# Designing a nanobody against Pcc1

The target is the transcription factor Pcc1 from a Candidatus Woesearchaeota archaeon.

Target sequence: MDYTCELIINLDCKEVEHFYKSLLPELENGERDRCEFSVHKLKDKIKINIKAKDSVALRATLNNITKLFTVYEKIAQTRNSGF

Starting nanobody, numbered sequentially along the chain: QVQLQESGGGLVQAGGSLRLSCAASAAIFRMKAFGWYRQAPGKERAAAAAAFGSNIIVAADSVKGRFTISRDNAKNTVYLQMNSLKPEDTAVYYCAAGDGLGDDYEYWGQGTQVTVSS

The two are predicted to dock like this:
Amino acid sequence: MDYTCELIINLDCKEVEHFYKSLLPELENGERDRCEFSVHKLKDKIKINIKAKDSVALRATLNNITKLFTVYEKIAQTRNSGF
Amino acid sequence: QVQLQESGGGLVQAGGSLRLSCAASAAIFRMKAFGWYRQAPGKERAAAAAAFGSNIIVAADSVKGRFTISRDNAKNTVYLQMNSLKPEDTAVYYCAAGDGLGDDYEYWGQGTQVTVSS
């Protein structure tokens, strides 16, 4: 049974390219035989279409993406020094 | 005590709209992940839509473009706007909260019934 969803990551236009460059290697190094990805970079967001073979694979993928975003967000805050 | 409470379910005609509400305690509302799950009779509970922080939104392909998750920080409430409803959307809808989208959610509501008639 296939689990399919769309994940949208909203970002400031200046941050989209930075996160996209971090995201692609992590998706390519992930479990490619249990998940398929289609990644679309837009001006102020990144869209990821995910097709997972089972619910465990989907949950692991979502966990990995959100962990990566959390790390990225902390780095972006340090670069911007708050406000 | 109930820490997440769904409301707004009911009977609606196909093509109609409903908005579900999930009232959360202040402590639970500060969690990173919120999700709406649904379970039709005889089926496994499945994710419909979820959000992580203010930046990440996830929707199952079966509902994308029709369902929108949102928050009202002043009311500690999470919403699911459901448009263009289909009979296949008939299910019990649950609100859930946790630290991550892929983790087991720590808190669950009791569910609200949505019935879409043809």
């Amino acid at each position: 049974m296939d689990y399919t969803c769309e994940l949208i990551i909203n970002l400031d236009c200046k941050e989209v390219e930075h996160f996209y460059k971090s995201l692609l290697p992590e998706l390519e190094n992930g479990e490619r035989d249990r998940c398929e990805f289609s990644v679309h970079k837009l001006k102020d967001k990144i869209k990821i279409n995910i097709k997972a073979k089972d619910s465990v694979a989907l949950r692991a993928t979502l966990n990995n993406i959100t962990k990566l975003f959390t790390v990225y967000e902390k780095i972006a805050q340090t670069r911007n020094s708050g406000f | 005590q109930v820490q997440l409470q769904e409301s707004g379910g009911g009977l609606v005609q196909a093509g109609g709209s409903l908005r579900l509400s999930c009232a959360a305690s202040a402590a639970i509302f500060r969690m990173k992940a919120f999700g709406w799950y649904r379970q039709a009779p005889g089926k496994e509970r499945a994710a419909a839509a979820a959000a992580f922080g203010s930046n990440i939104i996830v929707a199952a392909d079966s509902v994308k473009g029709r369902f929108t998750i949102s928050r009202d920080n002043a009311k500690n409430t999470v919403y699911l706007q459901m448009n263009s409803l289909k009979p296949e959307d008939t299910a019990v809808y649950y609100c859930a909260a946790g630290d991550g989208l892929g983790d087991d959610y720590e808190y669950w509501g009791q569910g609200t019934q949505v019935t879409v008639s043809s």

All structures and binding outcomes here are predictions from computer models of the complex, not measurements.

## CDR2 and its neighbouring loops

Binder I56 rests against target L7, I9 and F69, while the backbone of binder G102 hydrogen-bonds to target R59. What does I56->R + G102->N do?

Prediction: The modelled interaction gets much weaker, and the starting design remains the baseline. No reliable binding arrangement emerges. Arginine brings a charge to a hydrophobic patch, and replacing glycine may restrict the CDR3 backbone; either could be responsible.

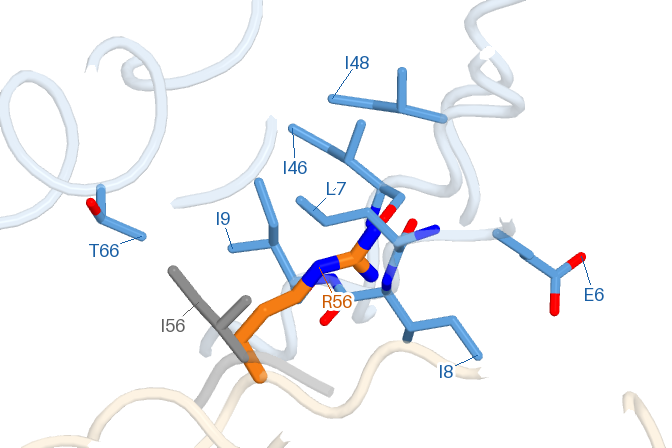
I56->R on the baseline pose near target L7, I9 and T66, with the old side chain gray, the new one orange and target residues blue. Each close-up shows one of several predicted models, with close polar atoms joined by dashes; only those that persist from model to model count as bonds in the text.

Binder K32 grazes target E73, and binder I57 pairs its backbone with target I8. How does K32->L + I57->L fare?

Prediction: This design is expected to be a far weaker binder. It docks differently, with L32 brushing target V71 and L57 making no lasting contact. Losing a charge near E73, or a strand-favouring isoleucine, might unsettle the original arrangement.

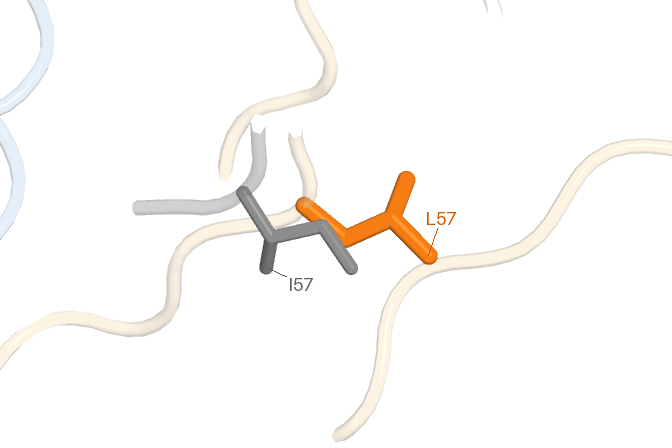
I57->L, with the baseline binder overlaid on the variant's pose and no target residue near enough to draw.

Binder N55 hydrogen-bonds with target N10 and touches F69, while binder A59 pairs its backbone with target E6. What follows from N55->R + A59->L?

Prediction: The modelled interface improves, and this design becomes the baseline. R55 keeps backbone bonding to N10 and contact with F69, and adds salt bridges to target E15 and E73. L59 retains the E6 pairing. Elsewhere, binder I56 reaches target T66, and the backbone of binder L101 bonds to target N63. Arginine's reach and charge plausibly suit the glutamates, though leucine's strand preference may also help.

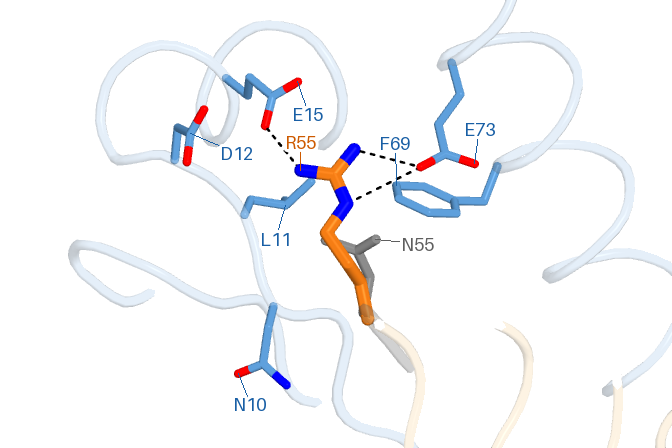
N55->R beside target N10, E15, F69 and E73.

## Along the CDR2 strand

Binder I56 now lies against target L7, I9, T66 and F69, and binder D103 only skims target S55 and R59. What is the effect of I56->F + D103->H?

Prediction: The pair is predicted to be strongly deleterious. F56 touches the same residues, but the pose shifts and H103 has no stable partner. Binder R55 loses target E73, V58 loses target L7, and L101 loses target T66. The larger ring may displace its neighbours, although the histidine could contribute.

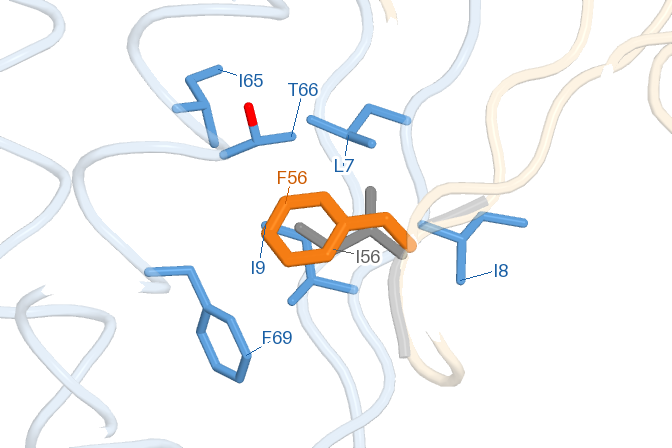
I56->F among target L7, I9, T66 and F69.

Binder V58 nestles against target C5, L7 and L62. What happens with V58->N?

Prediction: The design is predicted to bind much worse, with no dependable placement on the target. Asparagine is close to valine in size, so the likely problem is a polar amide in a hydrophobic site, perhaps compounded by its lower strand preference.

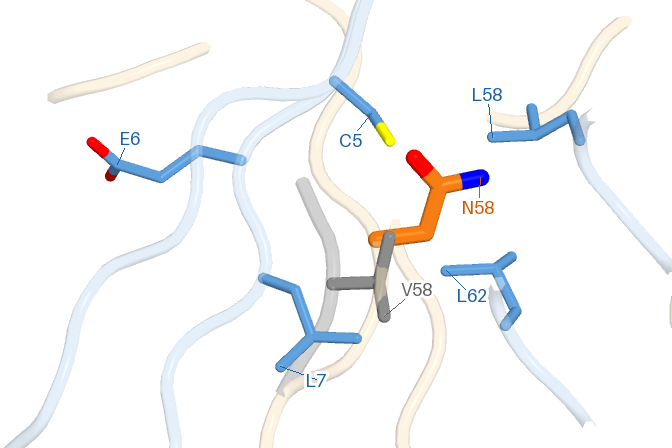
V58->N on the baseline pose, near target C5, L7 and L62.

Binder F52 leans on target T66, and binder L59 makes backbone hydrogen bonds with target E6. Where does F52->A + L59->D lead?

Prediction: The modelled interface deteriorates sharply, leaving no trustworthy pose. Alanine removes the ring that meets the target helix, while aspartate is a poor strand former and puts a negative charge near E6. Both could be costly.

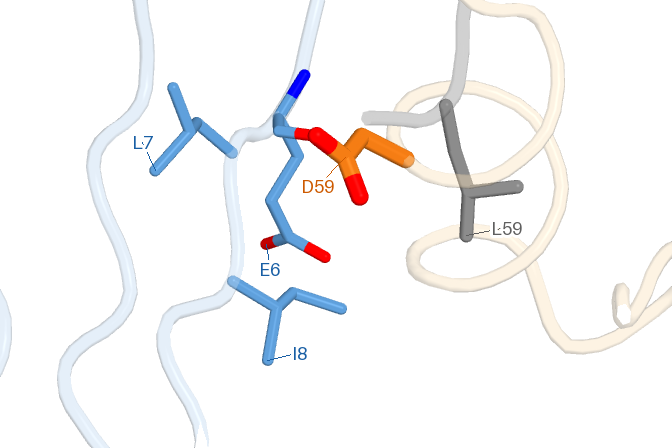
L59->D on the baseline pose, alongside target E6, L7 and I8.

## Around the target helix

Binder K32 has no consistent partner in this baseline, and binder I57 still pairs with target I8. What comes of K32->R + I57->T?

Prediction: The combination is predicted to be neutral, so the baseline stays. R32 hydrogen-bonds to target T70 and forms a salt bridge with E73, and T57 preserves the backbone pairing. However, binder R55 loses E73 and I56 loses target T66, so the gains and losses may cancel.

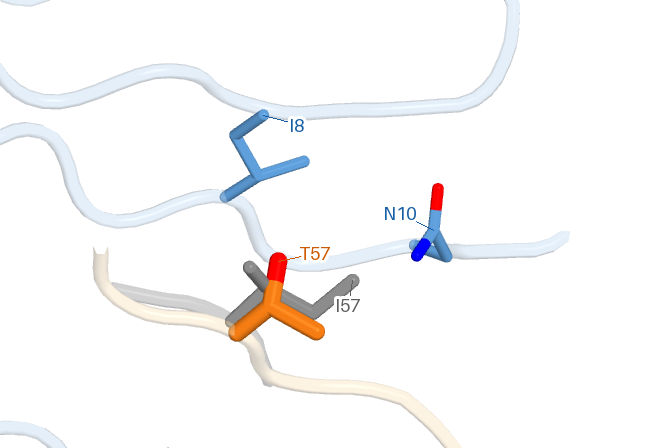
I57->T next to target I8 and N10.

Binder L101 contacts target L62 and T66 and bonds through its backbone to N63, while binder D103 lightly touches target S55 and R59. How does L101->F + D103->Y compare?

Prediction: The modelled interaction is about as strong as before, and neither mutation is kept. F101 reproduces the leucine's contacts, and Y103 lies against R59. This part of CDR3 seems to have room for rings without clearly profiting from them.

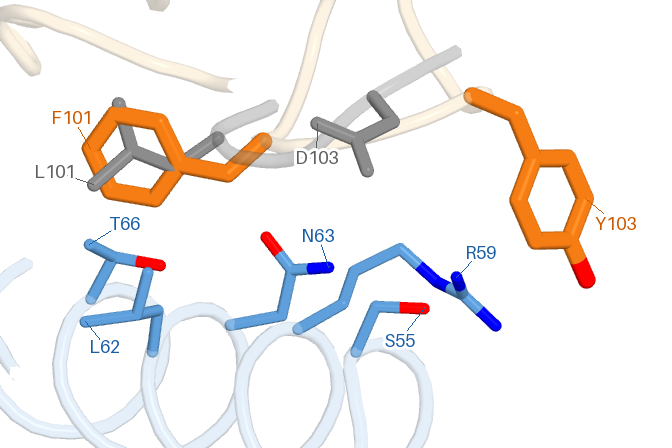
L101->F + D103->Y near target R59, L62, N63 and T66.

Binder R55 engages target N10, E15, F69 and E73, and binder I57 pairs with target I8. What does R55->N + I57->T bring?

Prediction: A much weaker binder is expected, and the model settles on no convincing pose. Asparagine cannot form the arginine's salt bridges, which may explain part of the loss. Yet N55 and T57 each appeared in earlier designs that docked, so their context probably matters.

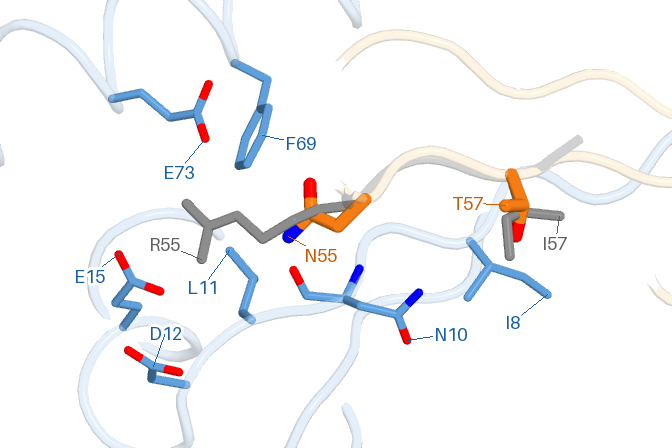
R55->N + I57->T on the baseline pose, near target I8, N10, E15 and E73.

Binder G100, in CDR3, makes only glancing contact with target N63. What does G100->L change?

Prediction: The mutation is predicted to be beneficial and joins R55 and L59 in the baseline. L100 settles against target T66 and K67. Binder K32 gains a salt bridge to target E73, F52 reaches target F69, and L101 now bonds backbone to backbone with target N63, although I56 loses T66. Leucine probably covers helix surface that glycine left bare and helps seat the nearby loops.

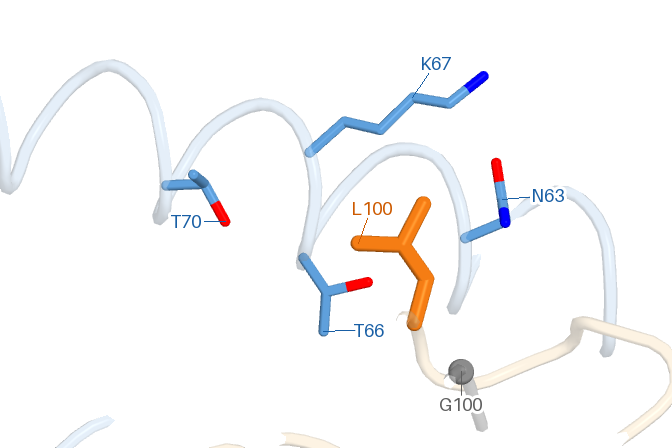
G100->L beside target N63, T66, K67 and T70.

Binder L59 pairs with target E6, and binder L100 sits on target T66 and K67. What is the result of L59->A + L100->T?

Prediction: The modelled interaction weakens greatly, and no reliable complex forms. Threonine is shorter and more polar than leucine and may cover the helix poorly. Alanine could also make the CDR2 strand less stable, so the cause remains unresolved.

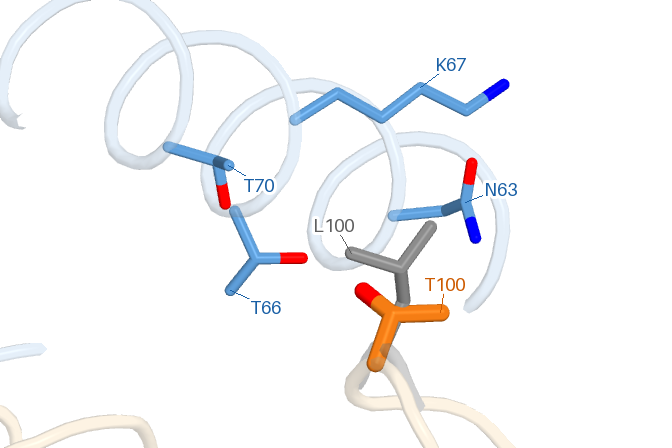
L100->T on the baseline pose, near target N63, T66, K67 and T70.

Binder F52 spans target T66 and F69, and binder D104 forms a salt bridge with target R59. How does F52->L + D104->E turn out?

Prediction: This design is predicted to bind worse. L52 keeps T66 but not F69, and E104 only grazes R59. Binder I56 regains T66, but K32 loses target E73, L101 loses its contact with target L62, and G102 loses its bond to R59. Although both mutations are conservative, the ring's reach and the acid's exact length may matter.

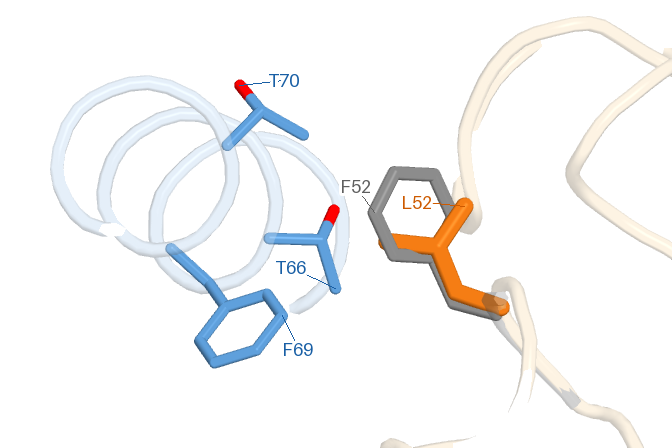
F52->L facing target T66, F69 and T70.

Binder K32 now forms a salt bridge with target E73, while binder L59 pairs with target E6. What about K32->R + L59->A?

Prediction: The modelled interface deteriorates severely, with no credible docking arrangement. R32 appeared in a neutral design earlier, and both designs that restore A59 fare badly, which casts suspicion on alanine. Still, the starting design docked with A59, and the backbone contact does not explain a need for leucine.

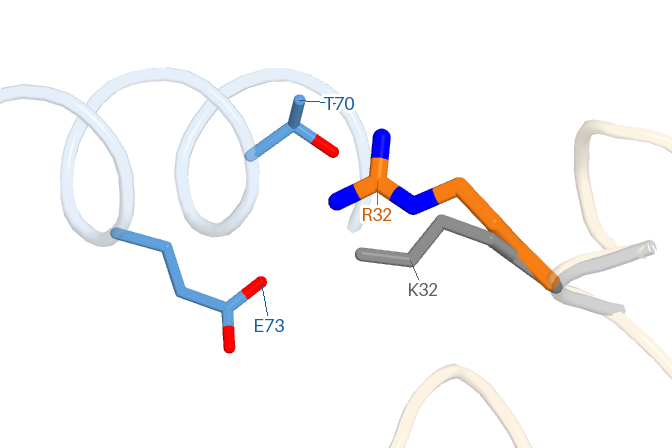
K32->R on the baseline pose, near target T70 and E73.

## The hydrophobic patch and CDR3

Binder I56 fits against target L7, I9 and F69. How does I56->W perform?

Prediction: The mutation is predicted to be highly deleterious, and the model cannot place the binder with confidence. Tryptophan is hydrophobic but probably too bulky for this space between strand and helix, consistent with the shifted pose in the F56 design.

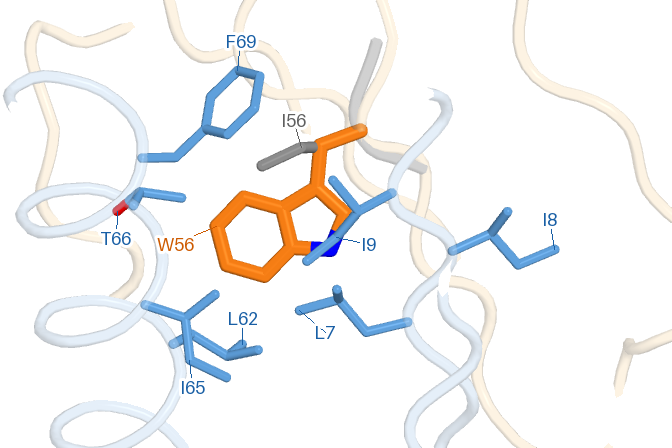
I56->W on the baseline pose, among target L7, I9, L62, T66 and F69.

With binder I56 on that same patch and binder L100 against target T66 and K67, what does I56->V + L100->K do?

Prediction: The design is expected to be a much weaker binder and has no well-defined pose. Valine may underfill the patch, while lysine places a positive charge beside K67. Their separate effects are unknown.

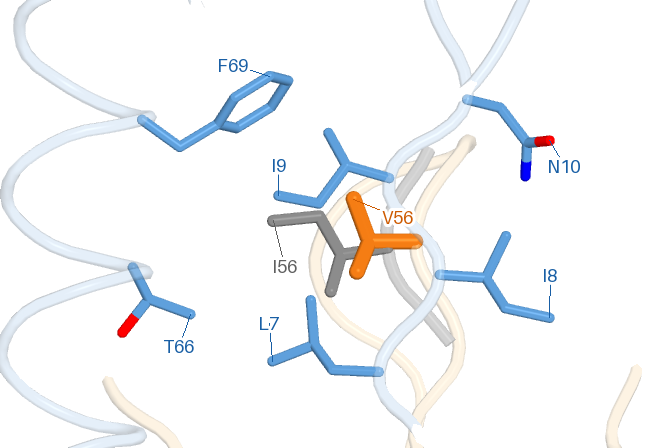
I56->V on the baseline pose, near target L7, I9, T66 and F69.

Binder L59 pairs with target E6, and binder D104 offsets the charge of target R59. What follows from L59->G + D104->W?

Prediction: The modelled interaction gets far weaker. The binder adopts another pose, in which G59 brushes target R79 and W104 lies on target K74 and Q77. Glycine may loosen the strand, and tryptophan cannot supply the salt bridge to R59.

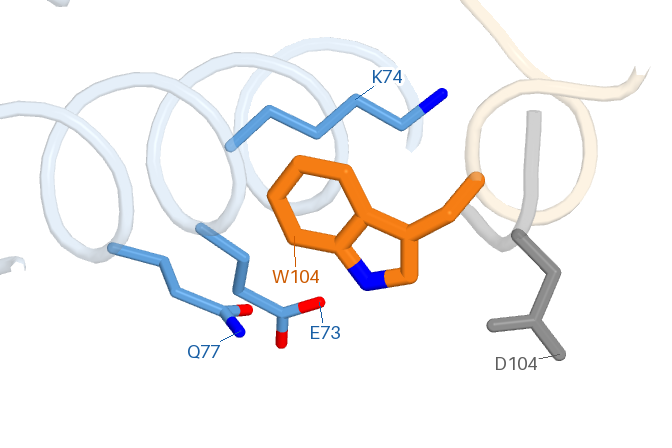
D104->W, with the baseline binder overlaid on the variant's pose near target E73, K74 and Q77.

## What this target wants from a binder

The best design carries N55->R + A59->L + G100->L. It has a confidently modelled interface and is predicted to bind far better than the starting nanobody.

Final sequence: QVQLQESGGGLVQAGGSLRLSCAASAAIFRMKAFGWYRQAPGKERAAAAAAFGSRIIVLADSVKGRFTISRDNAKNTVYLQMNSLKPEDTAVYYCAAGDLLGDDYEYWGQGTQVTVSS

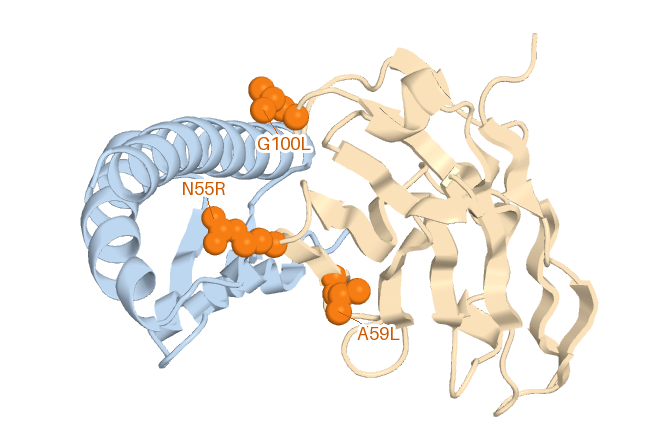
The final complex, with the target pale blue, the binder pale orange and side chains that differ from the start as orange spheres.

The predictions favor a binder that pairs with the target's exposed strand while covering the adjacent helix. Binder positions 55, 57, 59 and 61 bond to the backbone of target N10, I8, E6 and T4, respectively, and framework K64 adds a salt bridge to E6. Along this stretch, the models favor isoleucine at 56 and valine at 58 for hydrophobic packing, arginine at 55 for target E15 and E73, and leucine at 59, though its role is uncertain.

On the helix, the predictions favor binder F52 against target T66 and F69, L100 against T66 and K67, and a hydrophobic residue at 101 against L62 and T66. Binder K32 and D104 complement the charges of target E73 and R59. Aromatic residues appear tolerated together at 101 and 103.

The clearest things to avoid are tryptophan at 56 and a polar amide at 58. Designs that otherwise replace I56, shrink F52 or L59, put polar side chains at 100, or alter D104 are also predicted to bind worse, but those mutations come in pairs and their individual costs remain uncertain.